# A nanobody against the helix and strands of a NIPSNAP protein

The site on this NIPSNAP family protein from the Terrabacteria group posed a mixed chemical problem. A helix carrying both positive and negative side chains lay beside a loop tryptophan and a stretch of β-strand, so a binder had to accommodate charges, nonpolar surface and backbone hydrogen-bonding groups together. All structures and binding outcomes here were computed, and none was measured.

Target sequence: MVYELRVYRCMPGRKADVLTRFRDHTMGFFRKHGIHVVGFWETAVGELDELTYITRYESWEDREKKWGAFQADPEWHRVREKSHERGWLVEHIRTALLTATDFSPKV

Starting nanobody: QVQLVESGGGVVQPGRSLRLSCAASGSISSIITMGWYRQAPGKQRELVASIFVGNGYTNYADSVKGRFTISRDNSKNTMYLQMNSLKPEDTAVYYCYAYVTLRGGGGWETERAYWGQGTQVTVSS

Co-folded model of the target and the binder:
């Protein structure tokens, strides 16, 4: 099992739009492409324009296959580009690939 | 650093053509998407065209379908927008963008968009 941490820095005033795109669209594409989500979090104290989530994959190869298919999906590309018609949503995304410690609870 | 250099804007009469280009340079791990946005005075910035680098999939705003063509030259890391049958409503500042991955400080991967400075396109008689 490998995990990917993704931390979105949203453009000022655009966080609600980012959340709506996840709720209404991105989660559906994750299900379509077999991408398991561990969870989504908002920063309660700290940098408030952030959305954080973790995905899980069987392996590096599984991640490349599933995430690659998701990124290449023409329907997702249309949704993503349409969401930017009133300006860009996300300033940047930081990512890290993680492996669990032997004491980590199963997630 | 990533830089985008635009060229090809200008003043033309209705019905004429222009070709915009955008060259990307700098420390880029990979390019995910490149494209064009435009903004007319008093209006929101809108997508014109984009190309997904992985499979070449293109997307166009309805207002430009059939008139504009986006293309990319992988050997020069350059994107083009061929704009045919130009109309006064195409008058805007055109911005190229590239959505890329970078190796961030401390070992983080970073996904980010970079924008060109904009090039003016004016269509009037």
């Amino acid at each position: 099992m490998v995990y990917e941490l993704r931390v979105y820095r949203c453009m000022p005033g655009r966080k609600a739009d980012v959340l709506t795109r996840f709720r209404d669209h991105t989660m559906g594409f994750f299900r379509k492409h077999g991408i398991h989500v561990v969870g989504f979090w908002e920063t309660a104290v700290g940098e408030l324009d952030e959305l954080t989530y973790i995905t899980r994959y069987e392996s590096w190869e599984d991640r490349e296959k599933k995430w690659g298919a998701f990124q290449a999906d023409p329907e997702w590309h249309r949704v993503r580009e349409k969401s930017h018609e009133r300006g860009w949503l996300v300033e940047h995304i930081r990512t890290a690939l993680l492996t669990a410690t032997d004491f980590s609870p199963k997630v | 650093q990533v830089q985008l250099v635009e060229s090809g804007g200008g003043v033309v009469q209705p019905g004429r053509s222009l070709r915009l280009s955008c060259a990307a340079s700098g420390s880029i791990s990979s390019i995910i998407t490149m494209g064009w946005y435009r903004q007319a005075p008093g209006k929101q910035r809108e997508l014109v065209a984009s190309i997904f680098v992985g499979n070449g999939y293109t997307n166009y705003a309805d207002s430009v379908k059939g008139r504009f063509t986006i293309s990319r030259d992988n050997s020069k890391n350059t994107m083009y927008l061929q704009m045919n049958s130009l109309k006064p409503e195409d008058t805007a500042v055109y911005y190229c963008y590239a959505y890329v991955t970078l190796r961030g400080g401390g070992g983080w991967e970073t996904e980010r968009a970079y924008w060109g400075q904009g090039t003016q396109v004016t269509v009037s008689s």

Residues are numbered sequentially along each chain, without an antibody numbering scheme. Each variant was made from, and compared with, the best design up to that point, called the parent.

## CDR3 and CDR2 against the strands, loop and helix

The first variant combined Y99S and E111L in CDR3. Tyr99 had rested on the target's Trp88, while Glu111 had formed a salt bridge with the target's Arg6 and paired backbones with Ile93. The mutations left the nanobody a far weaker predicted binder. It could not be placed reliably on the target, and either change might have been responsible.

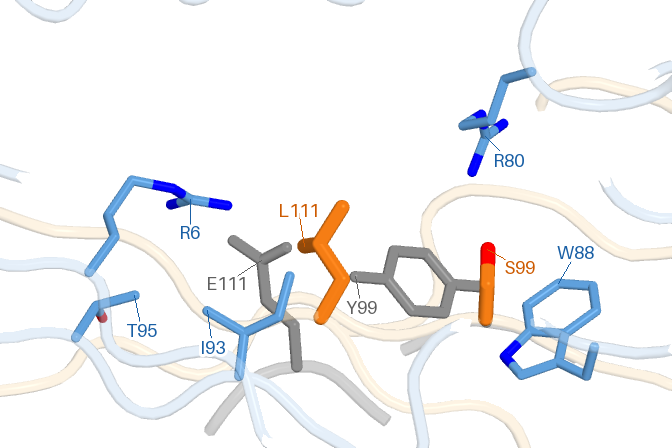
Y99S and E111L laid onto the parent's pose near target Arg6, Trp88 and Ile93, with old side chains gray, new ones orange and target residues blue. Throughout, dashed lines are the polar contacts of just the one model drawn; the text follows the consensus of the predictions, so the two can differ.

E111L alone replaced the acid facing the target's Arg6. Predicted binding fell sharply, again without a trustworthy pose. Leucine can still make backbone hydrogen bonds, so the missing carboxylate was the likely cause. This mutation sufficed to explain the previous result, leaving the effect of Y99S unknown.

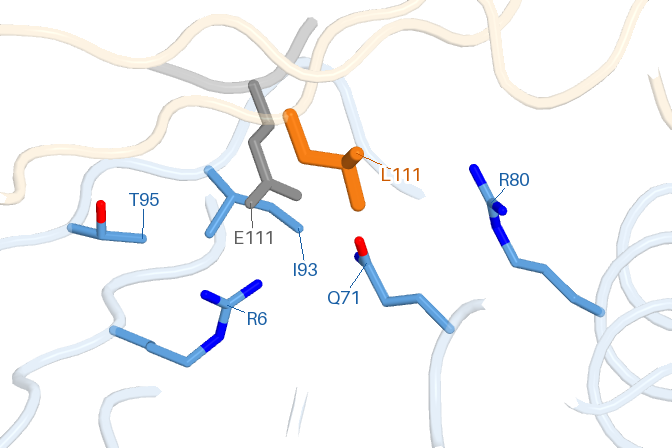
E111L near target Arg6, Ile93 and Thr95.

Y57L changed a CDR2 tyrosine that lay against the target's Pro74 and His77. The variant was predicted to bind about as strongly as the parent. Leucine reached the same residues, suggesting that this contact did not require a ring.

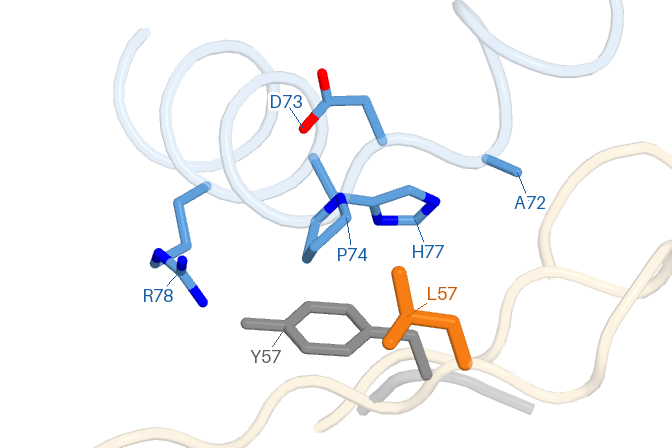
Y57L beside target Pro74 and His77.

Y57R and Y99F together altered the tyrosines facing the target's Pro74 and His77 and its Trp88, respectively. Against the parent, the pair bound far worse in the prediction. No dependable pose emerged, so the added charge at 57 could not be separated from the lost hydroxyl at 99.

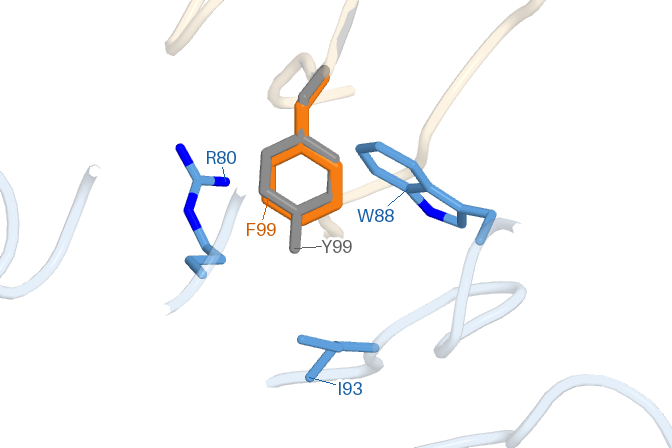
Y99F laid onto the parent's pose near target Arg80, Trp88 and Ile93.

Y99N put a small amide where the ring had met the target's Trp88. It left a much weaker predicted binder, with no well-defined placement. Asparagine probably offered too little nonpolar surface to cover the indole. The starting design remained the parent.

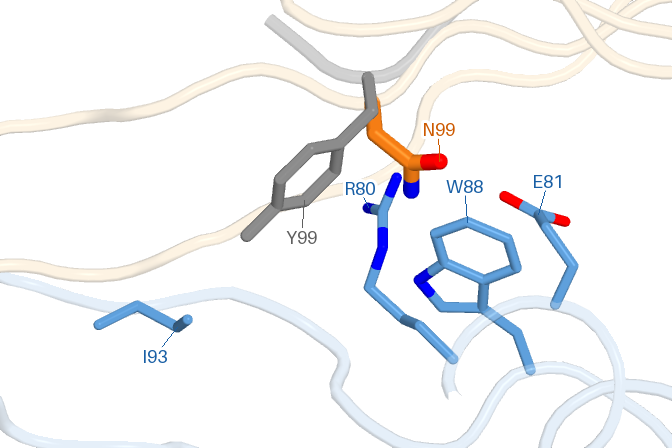
Y99N laid onto the parent's pose near target Trp88 and Ile93.

## Around Arg80, Glu81 and His92 of the target

T33E changed a CDR1 threonine that hydrogen-bonded to Arg80 on the target's helix. Predicted binding went up, and the mutation was carried forward. Glu33 formed a salt bridge with that arginine. The charge pairing apparently outweighed losses elsewhere, including hydrogen bonds from the binder's Asn55 and Tyr97.

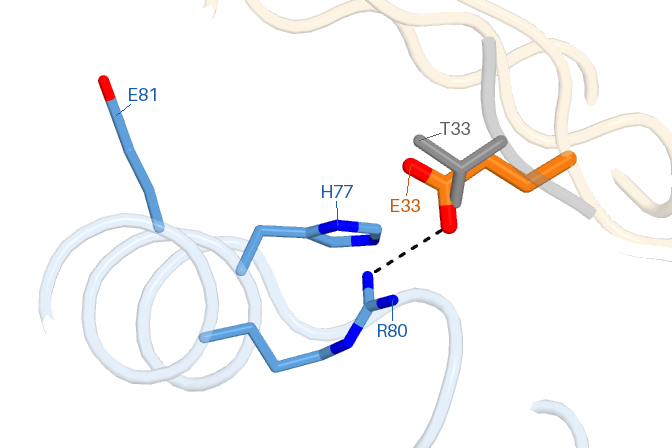
T33E with target His77, Arg80 and Glu81.

T110I replaced a CDR3 threonine lying against the target's His92. This variant was expected to bind more strongly than the parent, and succeeded it. Isoleucine kept that contact and also reached the target's Arg94. Like threonine it is β-branched and suits an extended backbone, but its extra hydrocarbon probably covered the neighboring side chains better.

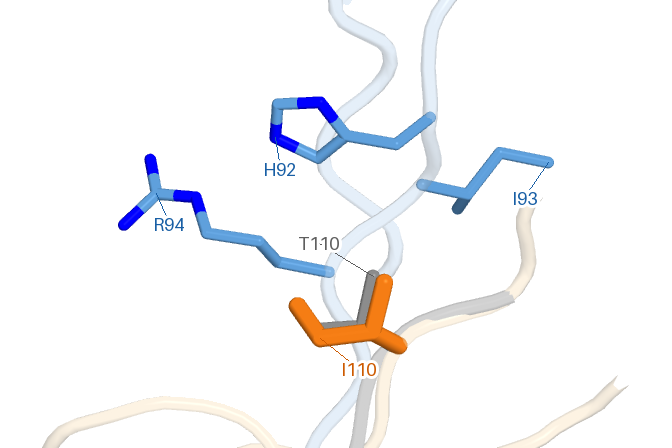
T110I beside target His92 and Arg94.

N59D acidified a CDR2 asparagine that only grazed the target's Glu81. Relative to the parent, it bound about equally well in the model and was not kept. Asp59 sat close to the like charge of Glu81, while the binder's Tyr57 gained a hydrogen bond to the target's Arg78. These effects may have cancelled.

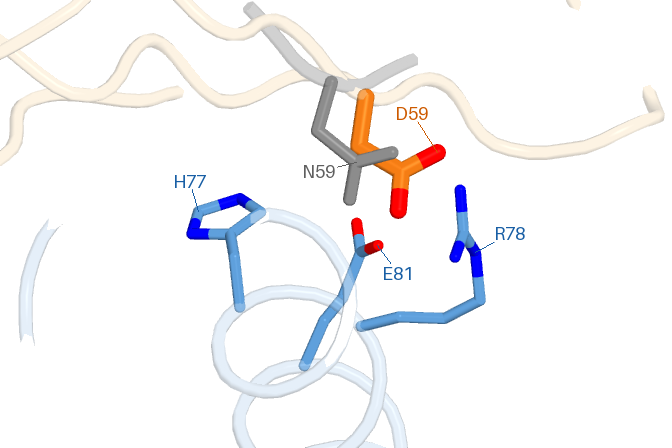
N59D near target Arg78 and Glu81.

E33D, F52Y, I110T and A113G came together. On the target, Glu33 had paired with Arg80, Phe52 had contacted Gln71 and His77, Ile110 had covered His92 and Arg94, and Ala113 had touched Trp88. The set left a weaker predicted binder. Asp33 kept the salt bridge and Tyr52 added contact with Ala72, but Thr110 lost Arg94 and Gly113 hardly reached Trp88. Undoing the favorable T110I plausibly contributed, though no mutation was isolated here.

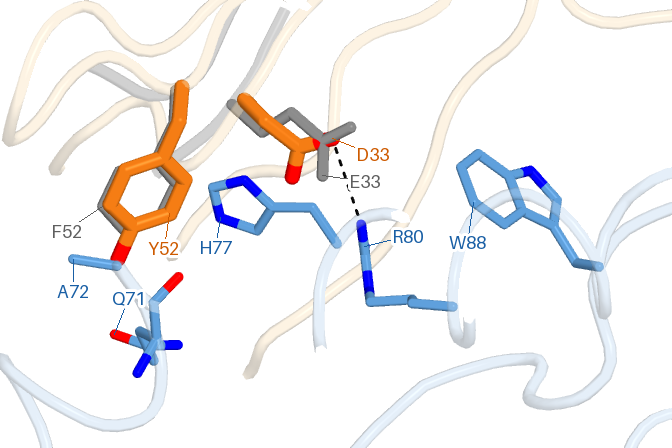
F52Y and E33D with target Gln71, Ala72, His77 and Arg80.

## CDR2 along the helix

Y57N revisited the tyrosine against the target's Pro74 and His77. Predicted binding stayed essentially put, and the parent was retained. Asparagine preserved both contacts and hydrogen-bonded to His77. Since leucine had also been tolerated, the position seemed fairly indifferent to polarity.

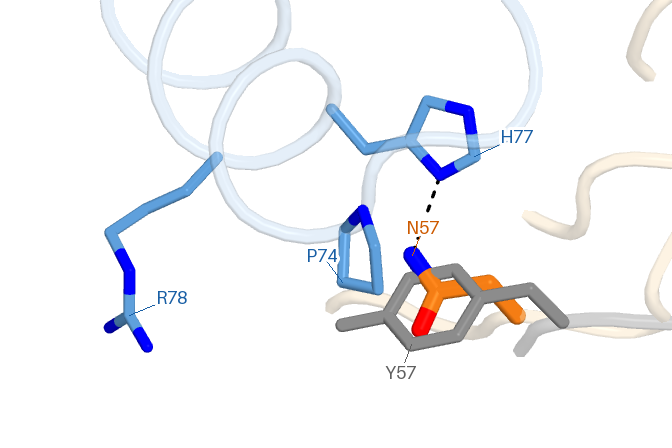
Y57N beside target Pro74 and His77.

F52N and N59Y removed the ring against the target's Gln71 and His77 and introduced one where Asn59 had skimmed Glu81. The variant was predicted to bind less strongly than the parent. Tyr59 reached the target's Pro74, His77 and Arg78, but Asn52 made only glancing contacts and the binder's Tyr57 lost His77. The new ring may have compensated poorly for the old, or may itself have disturbed the loop.

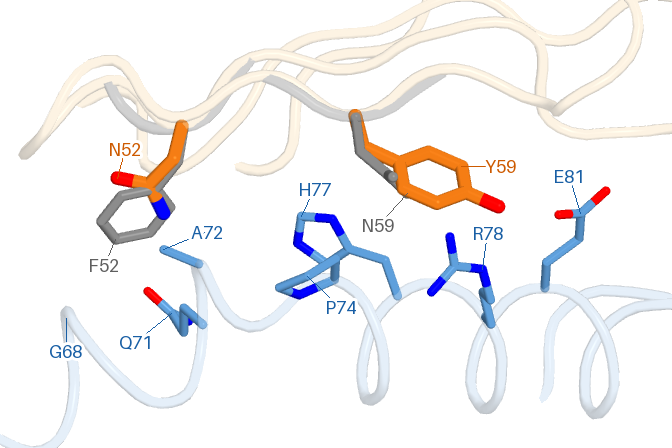
F52N and N59Y, with the parent laid onto the new pose, near target Gln71, Pro74, His77 and Arg78.

## The strand pairing and its flanks

E109L changed a CDR3 residue that paired with the target's Thr95 through its backbone. Compared with the parent, it was modelled to bind about equally well and was set aside. The backbone hydrogen bond survived, consistent with a position where the acid contributed little.

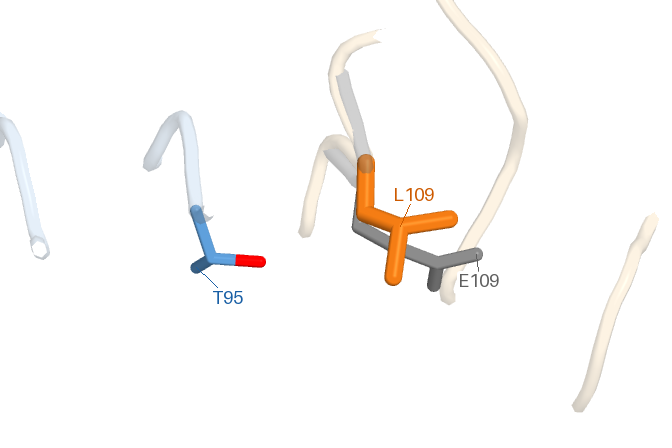
E109L opposite target Thr95.

R112L replaced an arginine that formed a salt bridge with the target's Glu91 and both hydrogen-bonded to and lay against His92. It left the nanobody a weaker predicted binder. Leucine retained only the packing with His92, and the binder's Ile110 lost contact with the target's Arg94. A long, positive side chain probably suited the surroundings of Glu91 better.

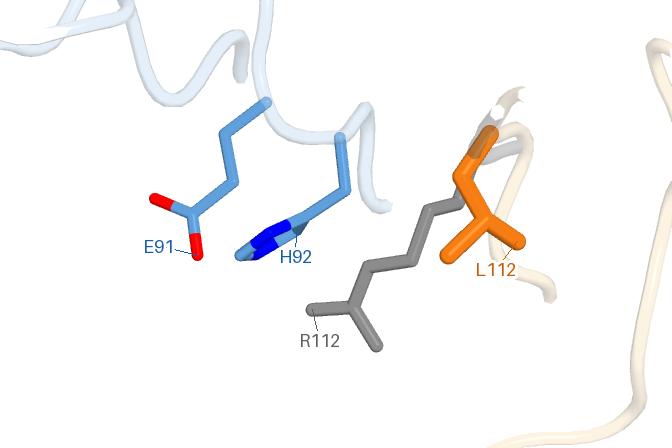
R112L near target Glu91 and His92.

The next variant carried F52Y, Y99F, E109I and A113L. In the parent, Phe52 met the target's Gln71 and His77, Tyr99 by now only brushed Trp88 and Ile93, Glu109 paired with Thr95, and Ala113 touched Trp88. Predicted binding rose, and all four mutations were carried forward.

Tyr52 kept the same partners, Phe99 settled against Trp88 and Ile93, and Ile109 added packing on Thr95. Leu113 lay against Trp88 and paired backbones with Glu91. The binder's framework also shifted: Tyr37 and Leu47 gained hydrogen bonds to the target's backbone at His84 and Glu85, while Trp115 left Trp88. Better nonpolar packing and longer strand pairing were plausible reasons, but no one mutation could be credited. F52Y and Y99F had both appeared in losing combinations, which showed how little a group's result says about its members.

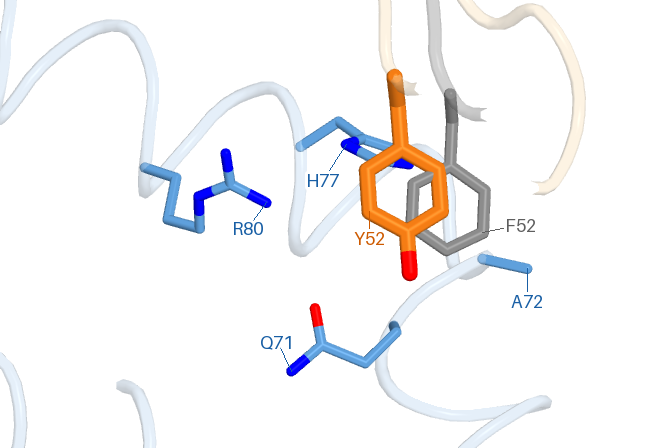
F52Y with target Gln71, Ala72, His77 and Arg80.

W108L shrank a CDR3 tryptophan that spread across the target's Leu5, Arg94, Thr95 and Ala96. The variant was computed to bind about as strongly as the parent, which was retained. Leucine made only marginal contact with Thr95, while the binder's Ile110 regained the target's His92. The contacts did not readily explain why losing so much surface cost so little.

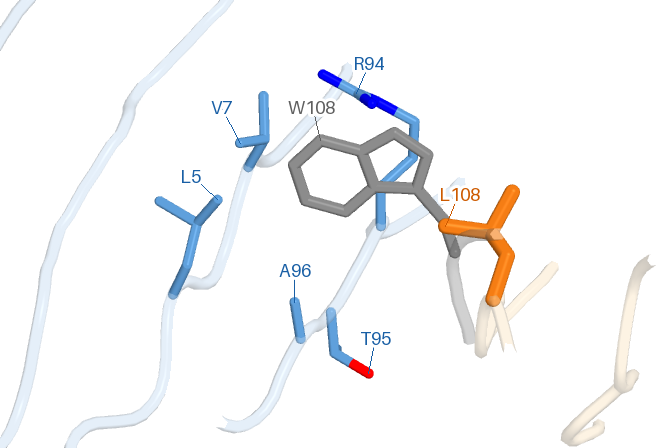
W108L near target Leu5, Arg94, Thr95 and Ala96.

## Facing Glu81 and Glu91 of the target

S29L and S50P changed a CDR1 serine with no persistent target contact and a CDR2 serine at the fringe of the target's Glu81. Against the parent, the pair was predicted to bind better, and both were kept. Neither new residue gained a contact, although the binder's Ile110 recovered the target's His92 and Tyr57 lost Pro74. An effect on loop conformation was conceivable, but the contacts neither explained the gain nor assigned it to one mutation.

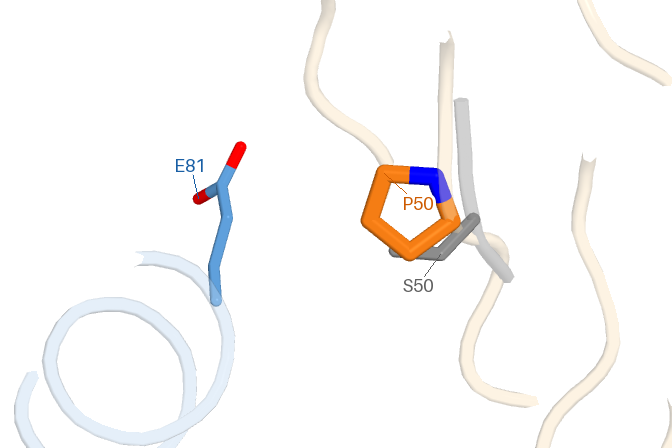
S50P near target Glu81.

R112K kept the positive charge where arginine had bridged to the target's Glu91 and lain against His92. It left an about equally good predicted binder and was not adopted. Lysine held the His92 contact without forming the salt bridge. Taken with the leucine result on an earlier parent, this suggested that charge or polar character mattered more than the specific ion pair.

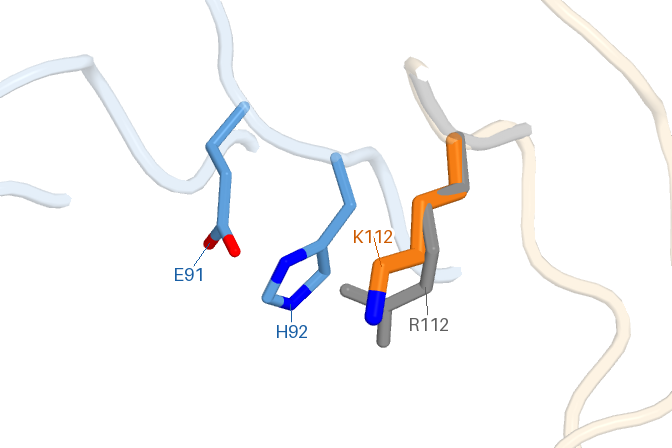
R112K near target Glu91 and His92.

P50F put a large ring in place of the proline that just reached the target's Glu81. Predicted binding dropped steeply. Phenylalanine pressed against Glu81, while the binder's Tyr57 lost its hydrogen bond to that residue, Tyr37 lost the target's Trp88, and Leu47 lost His84. The ring probably crowded a polar spot and displaced its neighbors.

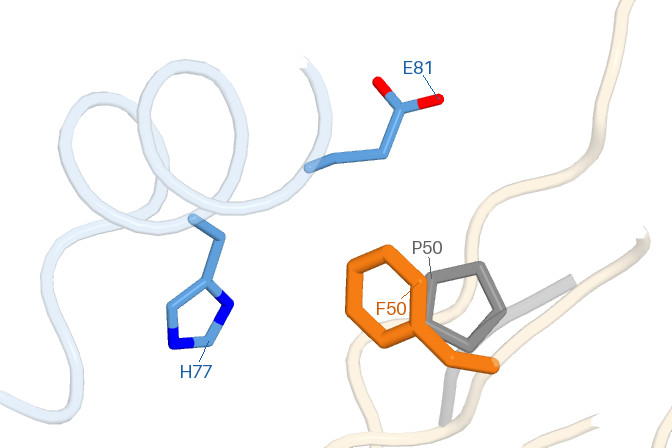
P50F with target His77 and Glu81.

Y57M and N59G replaced CDR2 residues that by then both hydrogen-bonded to the target's Glu81, with Tyr57 also touching His77. The variant was predicted to bind about as strongly as the parent and was not kept. Met57 lay against Pro74 and His77, and Gly59 scarcely reached Glu81. The binder's Tyr37 and Tyr52 traded side-chain contacts for hydrogen bonds to the target's backbone, perhaps offsetting the losses.

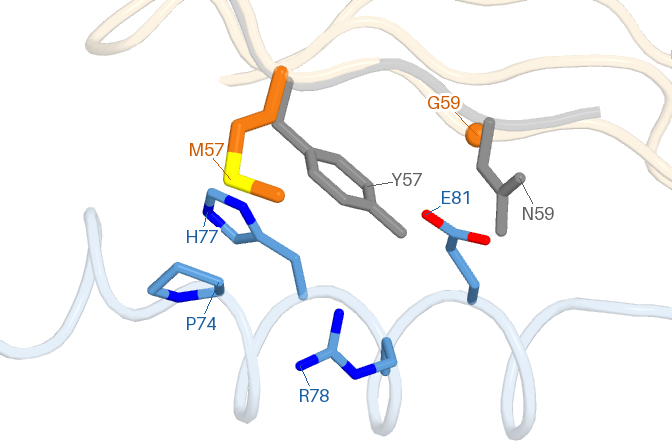
Y57M and N59G near target Pro74, His77 and Glu81.

## The interface as a whole

The best design carried S29L, T33E, S50P, F52Y, Y99F, E109I, T110I and A113L. It was predicted to bind far better than the start, with a confidently modelled interface.

Final nanobody: QVQLVESGGGVVQPGRSLRLSCAASGSILSIIEMGWYRQAPGKQRELVAPIYVGNGYTNYADSVKGRFTISRDNSKNTMYLQMNSLKPEDTAVYYCYAFVTLRGGGGWIIERLYWGQGTQVTVSS

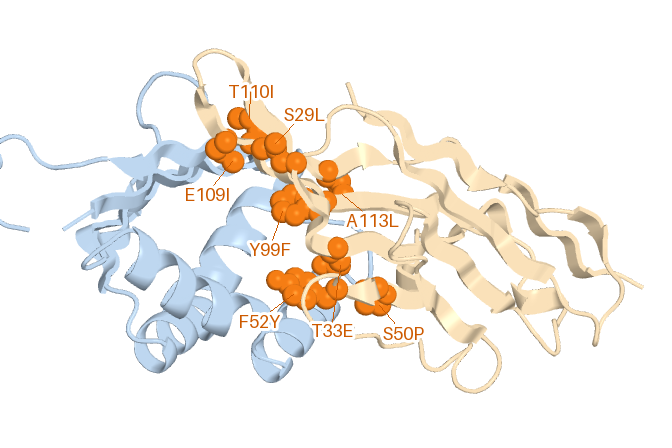
The final complex, with the target pale blue, the binder pale orange and side chains that differ from the start as orange spheres.

The predictions favored a binder that met the target's Arg6 and Arg80 with acids, namely Glu111 and Glu33, and ran its CDR3 backbone along the target's Glu91, Ile93 and Thr95. Along that strand they favored isoleucine at binder position 110, over His92 and Arg94, and arginine or lysine at 112. The target's Trp88 appeared to want nonpolar cover, supplied by an aromatic ring at 99 together with Leu113, Tyr37 and Tyr97. A ring at 52 against the target's Gln71 and His77 also seemed useful, although that evidence, like the evidence for Leu113, came only from combined mutations.

Binder positions 57, 59, 108 and 109 tolerated several of the changes tried. What the predictions disfavored most clearly was losing the acid at 111, putting a small polar residue at 99, forcing a bulky ring into 50 beside the target's Glu81 and, less severely, replacing the positive side chain at 112 with leucine.